# Substitutions in a minibinder against a winged helix-turn-helix regulator

The starting design was a 94-residue helical minibinder that rested its first and fourth helices against a winged helix-turn-helix transcriptional regulator from Luteolibacter. All structures and binding effects described here were computed, and none was measured experimentally.

Target sequence: MSGTKTRLRAGLKEQGKALAGARKPLALGHPVRWALIREVAFHGPLPVKELAQRLGVDRPALSSHLPQLLECGIVAVFPDPGGDARRRCIGLSESATCHQNGHGLEVDFGELVVRFGEKGE

Starting binder sequence: LRRALNAGKAWNELVMSDDGPDLSPKQKAALKRIVDEFIDAVEVTMREIKDAEAMQAEVRRLADKYEAELEAADLPEGYVEGVKDQFELLRQAQ

A model of the two together, with the target as the first chain:
């Protein structure tokens, strides 16, 4: 299923109304953002440096994708679980509910449920 | 609009942390000034302009102004593109 074609239409910026009901799906409509969400869904909150390494992108580029994910409530910023006060991690919003099942990992963001297959799929 | 502003504040905290993007101190200071001034101006706009169309027009004007300052600030190009996307979210917020 190719859902990405609709997010590229320039008219959506001008109308605004189509975006109000599709905020989370549009935020996931980029390969880097999709991969980021998959990583934190499977592994929990991760520092930006580690996410950048895992995804093969540099840190400024990764950081540039975060405003959309933060604004729509898909991710949040967390303290480093290792206790380093100078570090921050990105993880799924606390409002997201995860469920591991025989089909993989399902993440319920409320208005959107995403299913990631098993690692390596 | 408020959610977009809160997201911007969280992002700024991340950028200024040790784990943020690899920017020089001068680049971080310039970015912090631009983002802080923009956020402050949008908050004033939200407080003082109650007409939705007039408020959105002013937010767009502010986004255009600070985007120009961002482009002049000698920041990494990929980073500038990402920050422009942040401003676009505010241009489109209701």
């Amino acid at each position: 299923m190719s859902g990405t074609k609709t997010r590229l239409r320039a008219g959506l910026k001008e109308q605004g109304k189509a975006l109000a009901g599709a905020r989370k799906p549009l935020a996931l409509g980029h390969p880097v953002r999709w991969a980021l969400i998959r990583e934190v869904a499977f592994h929990g909150p991760l520092p930006v440096k580690e996410l950048a390494q895992r995804l093969g992108v540099d840190r400024p580029a990764l950081s540039s994708h975060l405003p959309q994910l933060l604004e729509c409530g898909i991710v949040a910023v967390f303290p480093d679980p290792g206790g380093d006060a100078r570090r921050r991690c990105i993880g799924l919003s606390e409002s997201a509910t995860c469920h591991q099942n025989g089909h993989g990992l399902e993440v319920d963001f409320g208005e959107l449920v995403v299913r990631f297959g098993e690692k390596g799929e | 609009l408020r959610r977009a502003l809160n997201a911007g504040k969280a992002w700024n905290e991340l950028v200024m942390s040790d784990d943020g993007p690899d920017l020089s101190p001068k680049q971080k200071a310039a970015l912090k000034r631009i983002v802080d001034e923009f956020i402050d101006a949008v908050e004033v706009t939200m407080r003082e302009i109650k007409d939705a169309e007039a408020m959105q027009a002013e937010v767009r004007r502010l986004a255009d102004k600070y985007e120009a300052e961002l482009e002049a600030a000698d920041l990494p190009e990929g980073y500038v593109e990402g920050v422009k996307d942040q401003f676009e979210l505010l241009r489109q917020a209701q």

On binder helix 1, A7, A10 and W11 gathered around target L70, and W11 also hydrogen-bonded to the backbone of target S63. Binder L14 lay against target V48, R88 and I90, while binder E13, D18 and D19 formed salt bridges with target R88, R86 and R87, respectively. Helix 4 covered target P60 and P67. Each round changed the reference, meaning the best binder so far, and was judged against it.

Round 1. D19L replaced a loop aspartate that touched target P47 and paired with target R87, and Y79I replaced a helix 4 tyrosine resting on target P60. The variant ranked lower. It could not be placed reliably, but losing either the charge pair or the aromatic contact may have contributed.

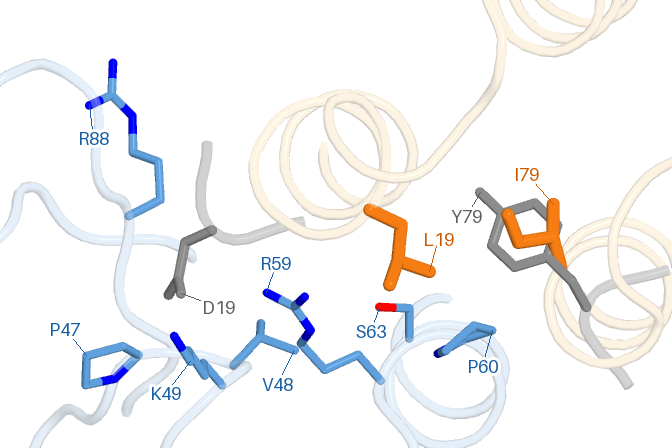
D19L and Y79I near target P47, K49, P60 and S63, with old side chains in gray, new ones in orange and target residues in blue. The close-ups each come from a single predicted structure, whose polar contacts are dashed; some don't hold up in repeat predictions, and the text doesn't count them.

Round 2. A4L and D85G altered residues that grazed target E71 and Q68, respectively, while L89K replaced a helix 4 leucine lying against target P67 and E71. Predicted binding was weaker. The pose was uncertain, and a charged group beside the nonpolar proline was only one possible cause.

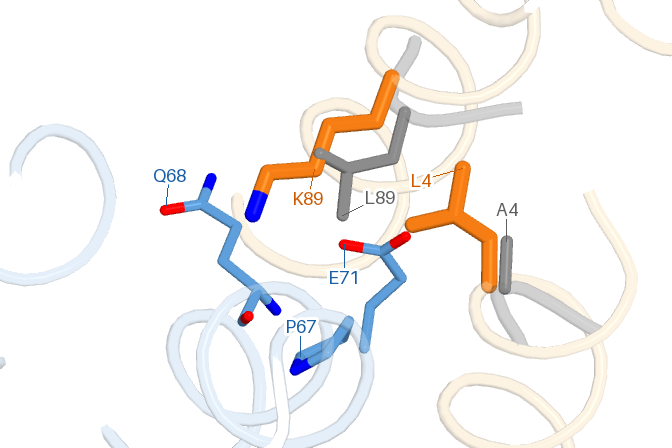
L89K and A4L beside target P67, Q68 and E71.

Round 3. P21T changed a loop proline at the edge of target R59, and Y79Q removed the ring covering target P60. This pair was predicted to diminish binding. No dependable pose emerged. Together with round 1, the result hinted that the tyrosine mattered, although neither round isolated it.

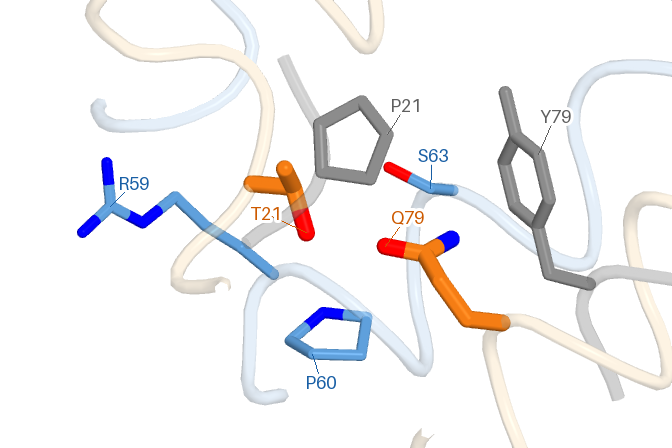
Y79Q and P21T with target R59, P60 and S63.

Round 4. W11V, D19E and E88V were made together. Binder W11 had engaged target S63, P67 and L70, binder D19 had met target P47 and R87, and binder E88 had no lasting partner. The design was predicted to bind worse, and its placement was unclear. Valine can supply neither the broad surface nor the side-chain hydrogen bond of tryptophan, a plausible cost.

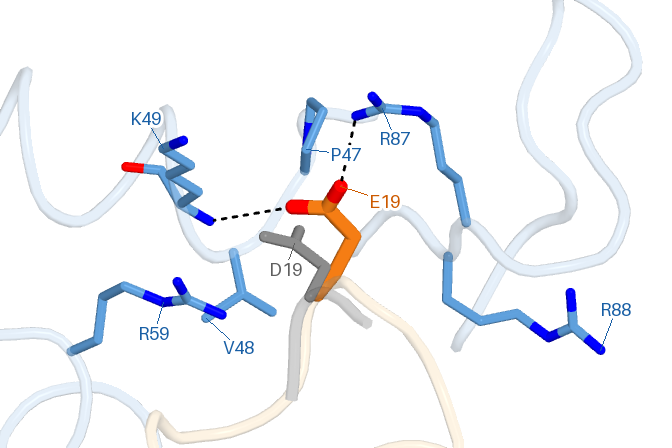
D19E near target P47, K49 and R87.

Round 5. L14F enlarged the helix 1 leucine nestled among target V48, R88 and I90, and Q86W enlarged a helix 4 glutamine on target P67. The result ranked lower. Either ring might have crowded the interface, but there was no reliable pose to show it.

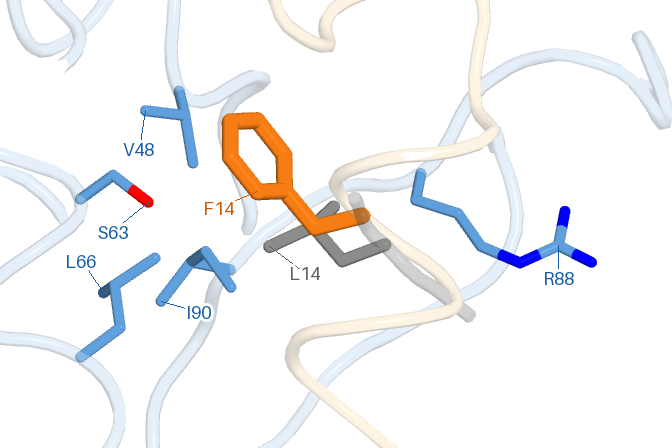
L14F among target V48, L66, R88 and I90.

Round 6. V15E put a negative charge at a helix 1 position with no persistent target contact. Predicted binding was essentially unchanged, and the reference was kept. The model was too uncertain to assign the glutamate any partners.

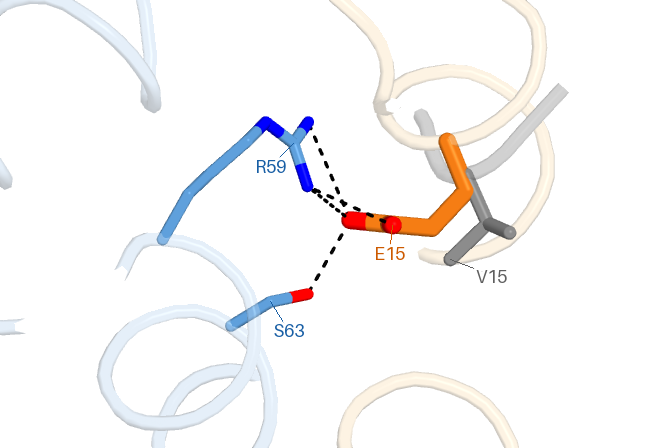
V15E with target R59 and S63.

Round 7. W11E replaced the tryptophan spanning target S63, P67 and L70, and D19L removed the aspartate beside target P47 and R87. The variant was predicted to bind worse. Its contacts were unresolved, though glutamate would probably suit the nonpolar proline and leucine poorly, and the missing salt bridge could also have counted.

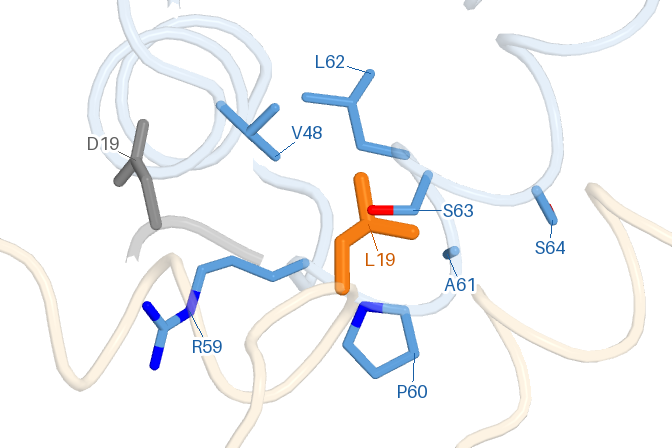
D19L near target V48, R59, P60 and S63.

Round 8. P21D introduced an aspartate where the loop proline had only brushed target R59. It was predicted to boost binding greatly and became the reference. Binder D21 itself still made little contact with that arginine, but binder D22 gained a salt bridge to it, and binder W11 settled against target S63. Removing the rigid proline may have let the loop rearrange, with the added negative charge favoring an approach to the arginine.

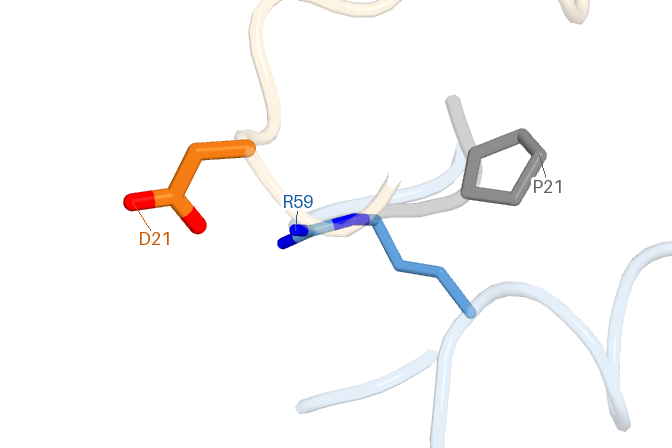
P21D beside target R59.

Round 9. R3L, E13A and S17K all lay in helix 1. Binder R3 had paired with target E71, despite sitting near the like charge of target R23, and binder E13 had paired with target R88. Binder S17 had touched target R87 and R88, hydrogen-bonding to the latter's backbone. Predicted binding was far weaker, with no trustworthy pose. Removing two salt bridges while bringing a lysine toward arginines probably spoiled the charge match.

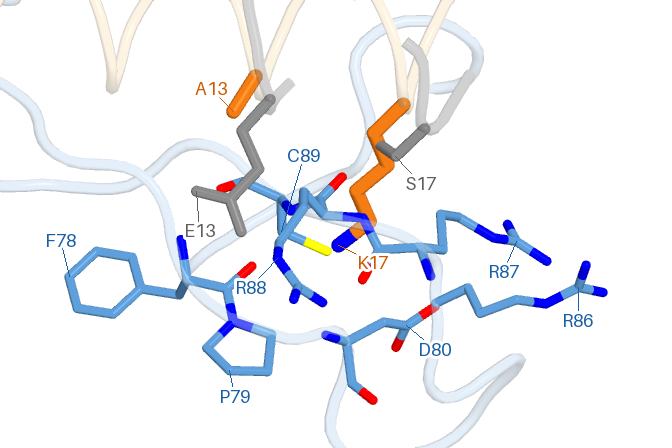
S17K and E13A near target R86, R87 and R88.

Round 10. S17L alone replaced the serine that lay against target R87 and R88 and bonded to the latter's backbone. The design ranked lower. Leucine rested on target R86 and R88, but it has no hydroxyl, and the new packing apparently did not repay the lost hydrogen bond.

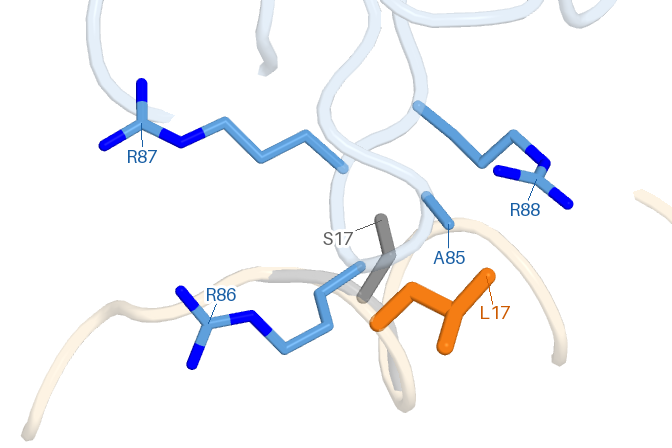
S17L alongside target A85, R86, R87 and R88.

Round 11. D19T changed an aspartate that now only skimmed target K49, and Y79L replaced the tyrosine lying over target P60 and S63. The pair was predicted to diminish binding sharply, and no clear pose was obtained. Because the aspartate had become peripheral, loss of the aromatic ring seemed the likelier cause, though this was not tested separately.

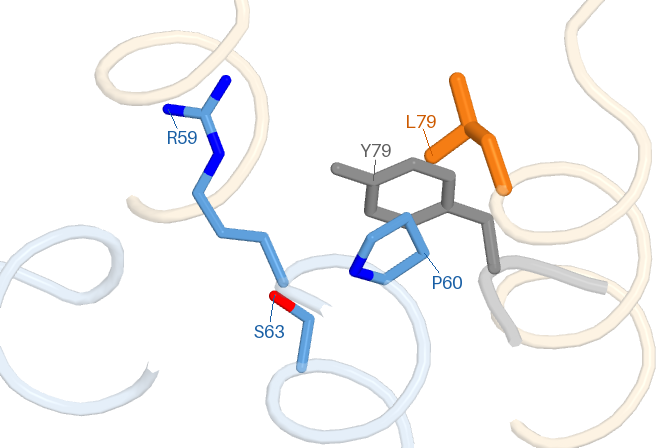
Y79L with target R59, P60 and S63.

Round 12. A10M lengthened a helix 1 alanine touching target L70 and V77, and P76M replaced a loop proline on target P60. Predicted binding was weaker. Both methionines kept those partners and binder M10 also reached target A76, but binder L14 lost contact with target V77. The extra bulk may have nudged helix 1 from its seat.

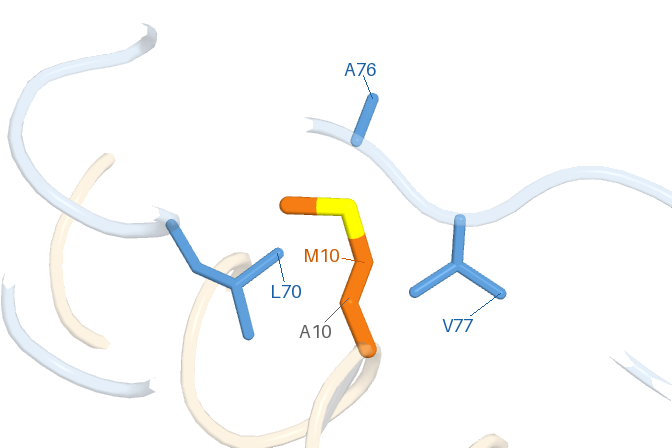
A10M near target L70, A76 and V77.

Round 13. G20W and G82F put large rings in place of a loop glycine grazing target R59 and a helix 4 glycine grazing target S64 and P67. This variant ranked far lower. Its position was not established, but crowding under helix 4 or reduced loop flexibility could explain the drop.

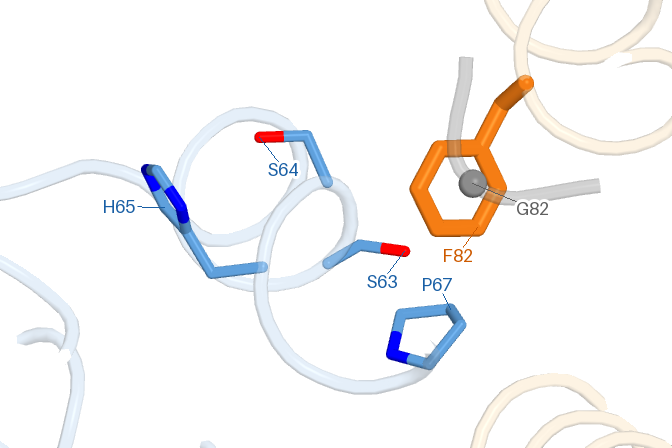
G82F beside target S63, S64, H65 and P67.

Round 14. G82A added a methyl group to the glycine bordering target S64 and P67, and L89M replaced the leucine on target P67 and E71. The design was predicted to bind better, and both substitutions were carried forward. Binder A82 now pressed against target S64 and P67, and binder M89 added target Q68 to the leucine's partners, although binder D85 left target P67. One or both substitutions probably filled spare room without crowding.

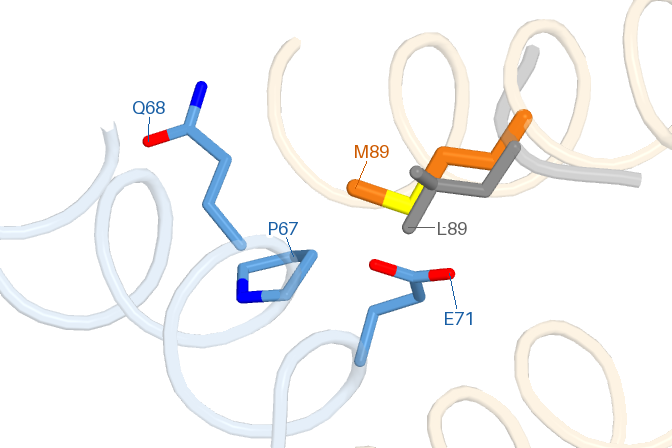
L89M with target P67, Q68 and E71.

Round 15. G20N gave a polar side chain to the loop glycine that lightly touched target R59. It ranked lower. The asparagine hydrogen-bonded to that arginine, as did the backbone of binder D19. However, binder S17 lost its contact with target R87 and its bond to target R88, and binder W11 lost its packing against target S63. The loop's gains seemed to come at the expense of helix 1.

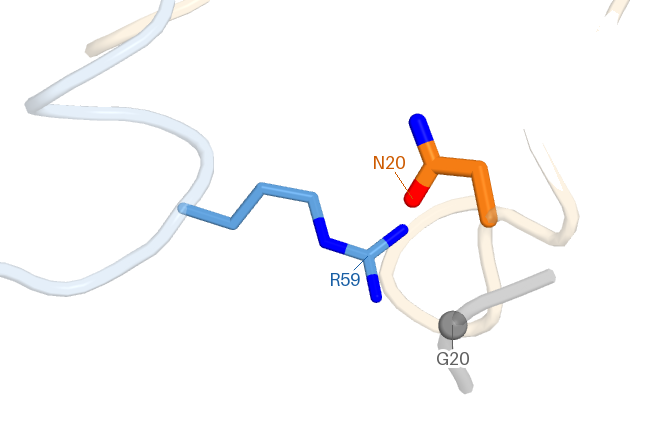
G20N next to target R59.

Round 16. V15E was tried again, now at a valine in marginal contact with target S63. This time it was predicted to diminish binding. The glutamate formed a salt bridge with target R59 and a hydrogen bond with target S63, and other polar contacts appeared nearby. Yet binder A10, W11 and D22 lost packing against target V77, S63 and P60, respectively, which may have outweighed those gains.

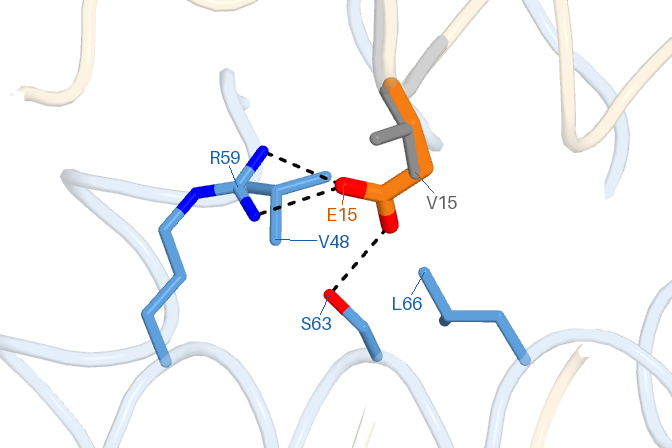
V15E among target V48, R59, S63 and L66.

Round 17. D36E changed a helix 2 residue with no stable target contact, E81D shortened a helix 4 glutamate skirting target S64, and Q86F replaced the glutamine on target P67. Predicted binding was stronger, and all three were kept. Binder F86 lay against target P67 and binder D85 returned to it, while binder A10 lost target L70. The two exchanged acids gained no contacts, so phenylalanine on proline was a plausible but unisolated source of the benefit.

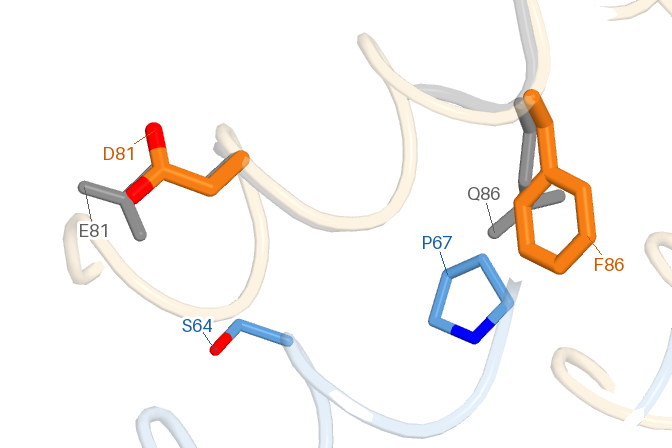
Q86F and E81D near target S64 and P67.

The round 17 design was the best overall. It carried P21D, D36E, E81D, G82A, Q86F and L89M, ranked far higher than the start, and had a confidently predicted interface.

Final binder sequence: LRRALNAGKAWNELVMSDDGDDLSPKQKAALKRIVEEFIDAVEVTMREIKDAEAMQAEVRRLADKYEAELEAADLPEGYVDAVKDFFEMLRQAQ

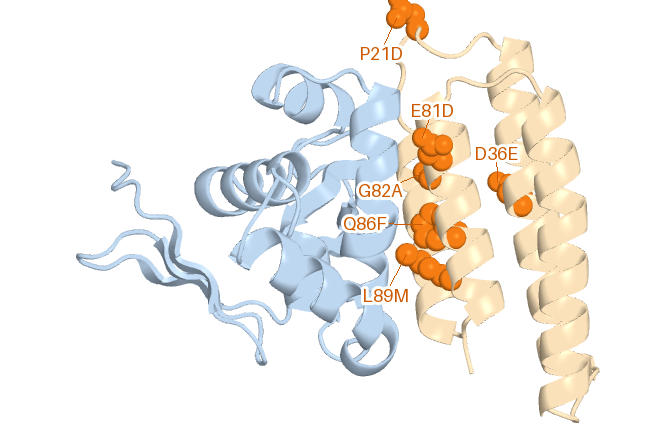
The final complex, with the target in pale blue, the binder in pale orange and side chains that differ from the start as orange spheres.

For this target, the predictions favored a nonpolar core bordered by complementary charges. On binder helix 1, tryptophan at 11 covered target S63, L66, P67 and L70, leucine at 14 fitted among target V48, V77 and I90, and alanines at 7 and 10 allowed a close approach. Around them, binder R3 and E13 paired with target E71 and R88, and serine at 17 supplied a hydrogen bond that leucine could not. The binder loop was best acidic, with D18, D21 and D22 all ultimately pairing with target R59. P21D was the only substitution predicted to help when made alone.

On binder helix 4, the favored arrangement put tyrosine at 79 over target P60, with alanine at 82, phenylalanine at 86 and methionine at 89 around target P67. The predictions disfavored designs that replaced binder W11 or Y79, put bulky residues at 10, 14, 20 or 82, or introduced lysine at 17 or 89, although that evidence came from combined substitutions. They also disfavored new polar contacts to target R59 when helix 1 lost packing in exchange.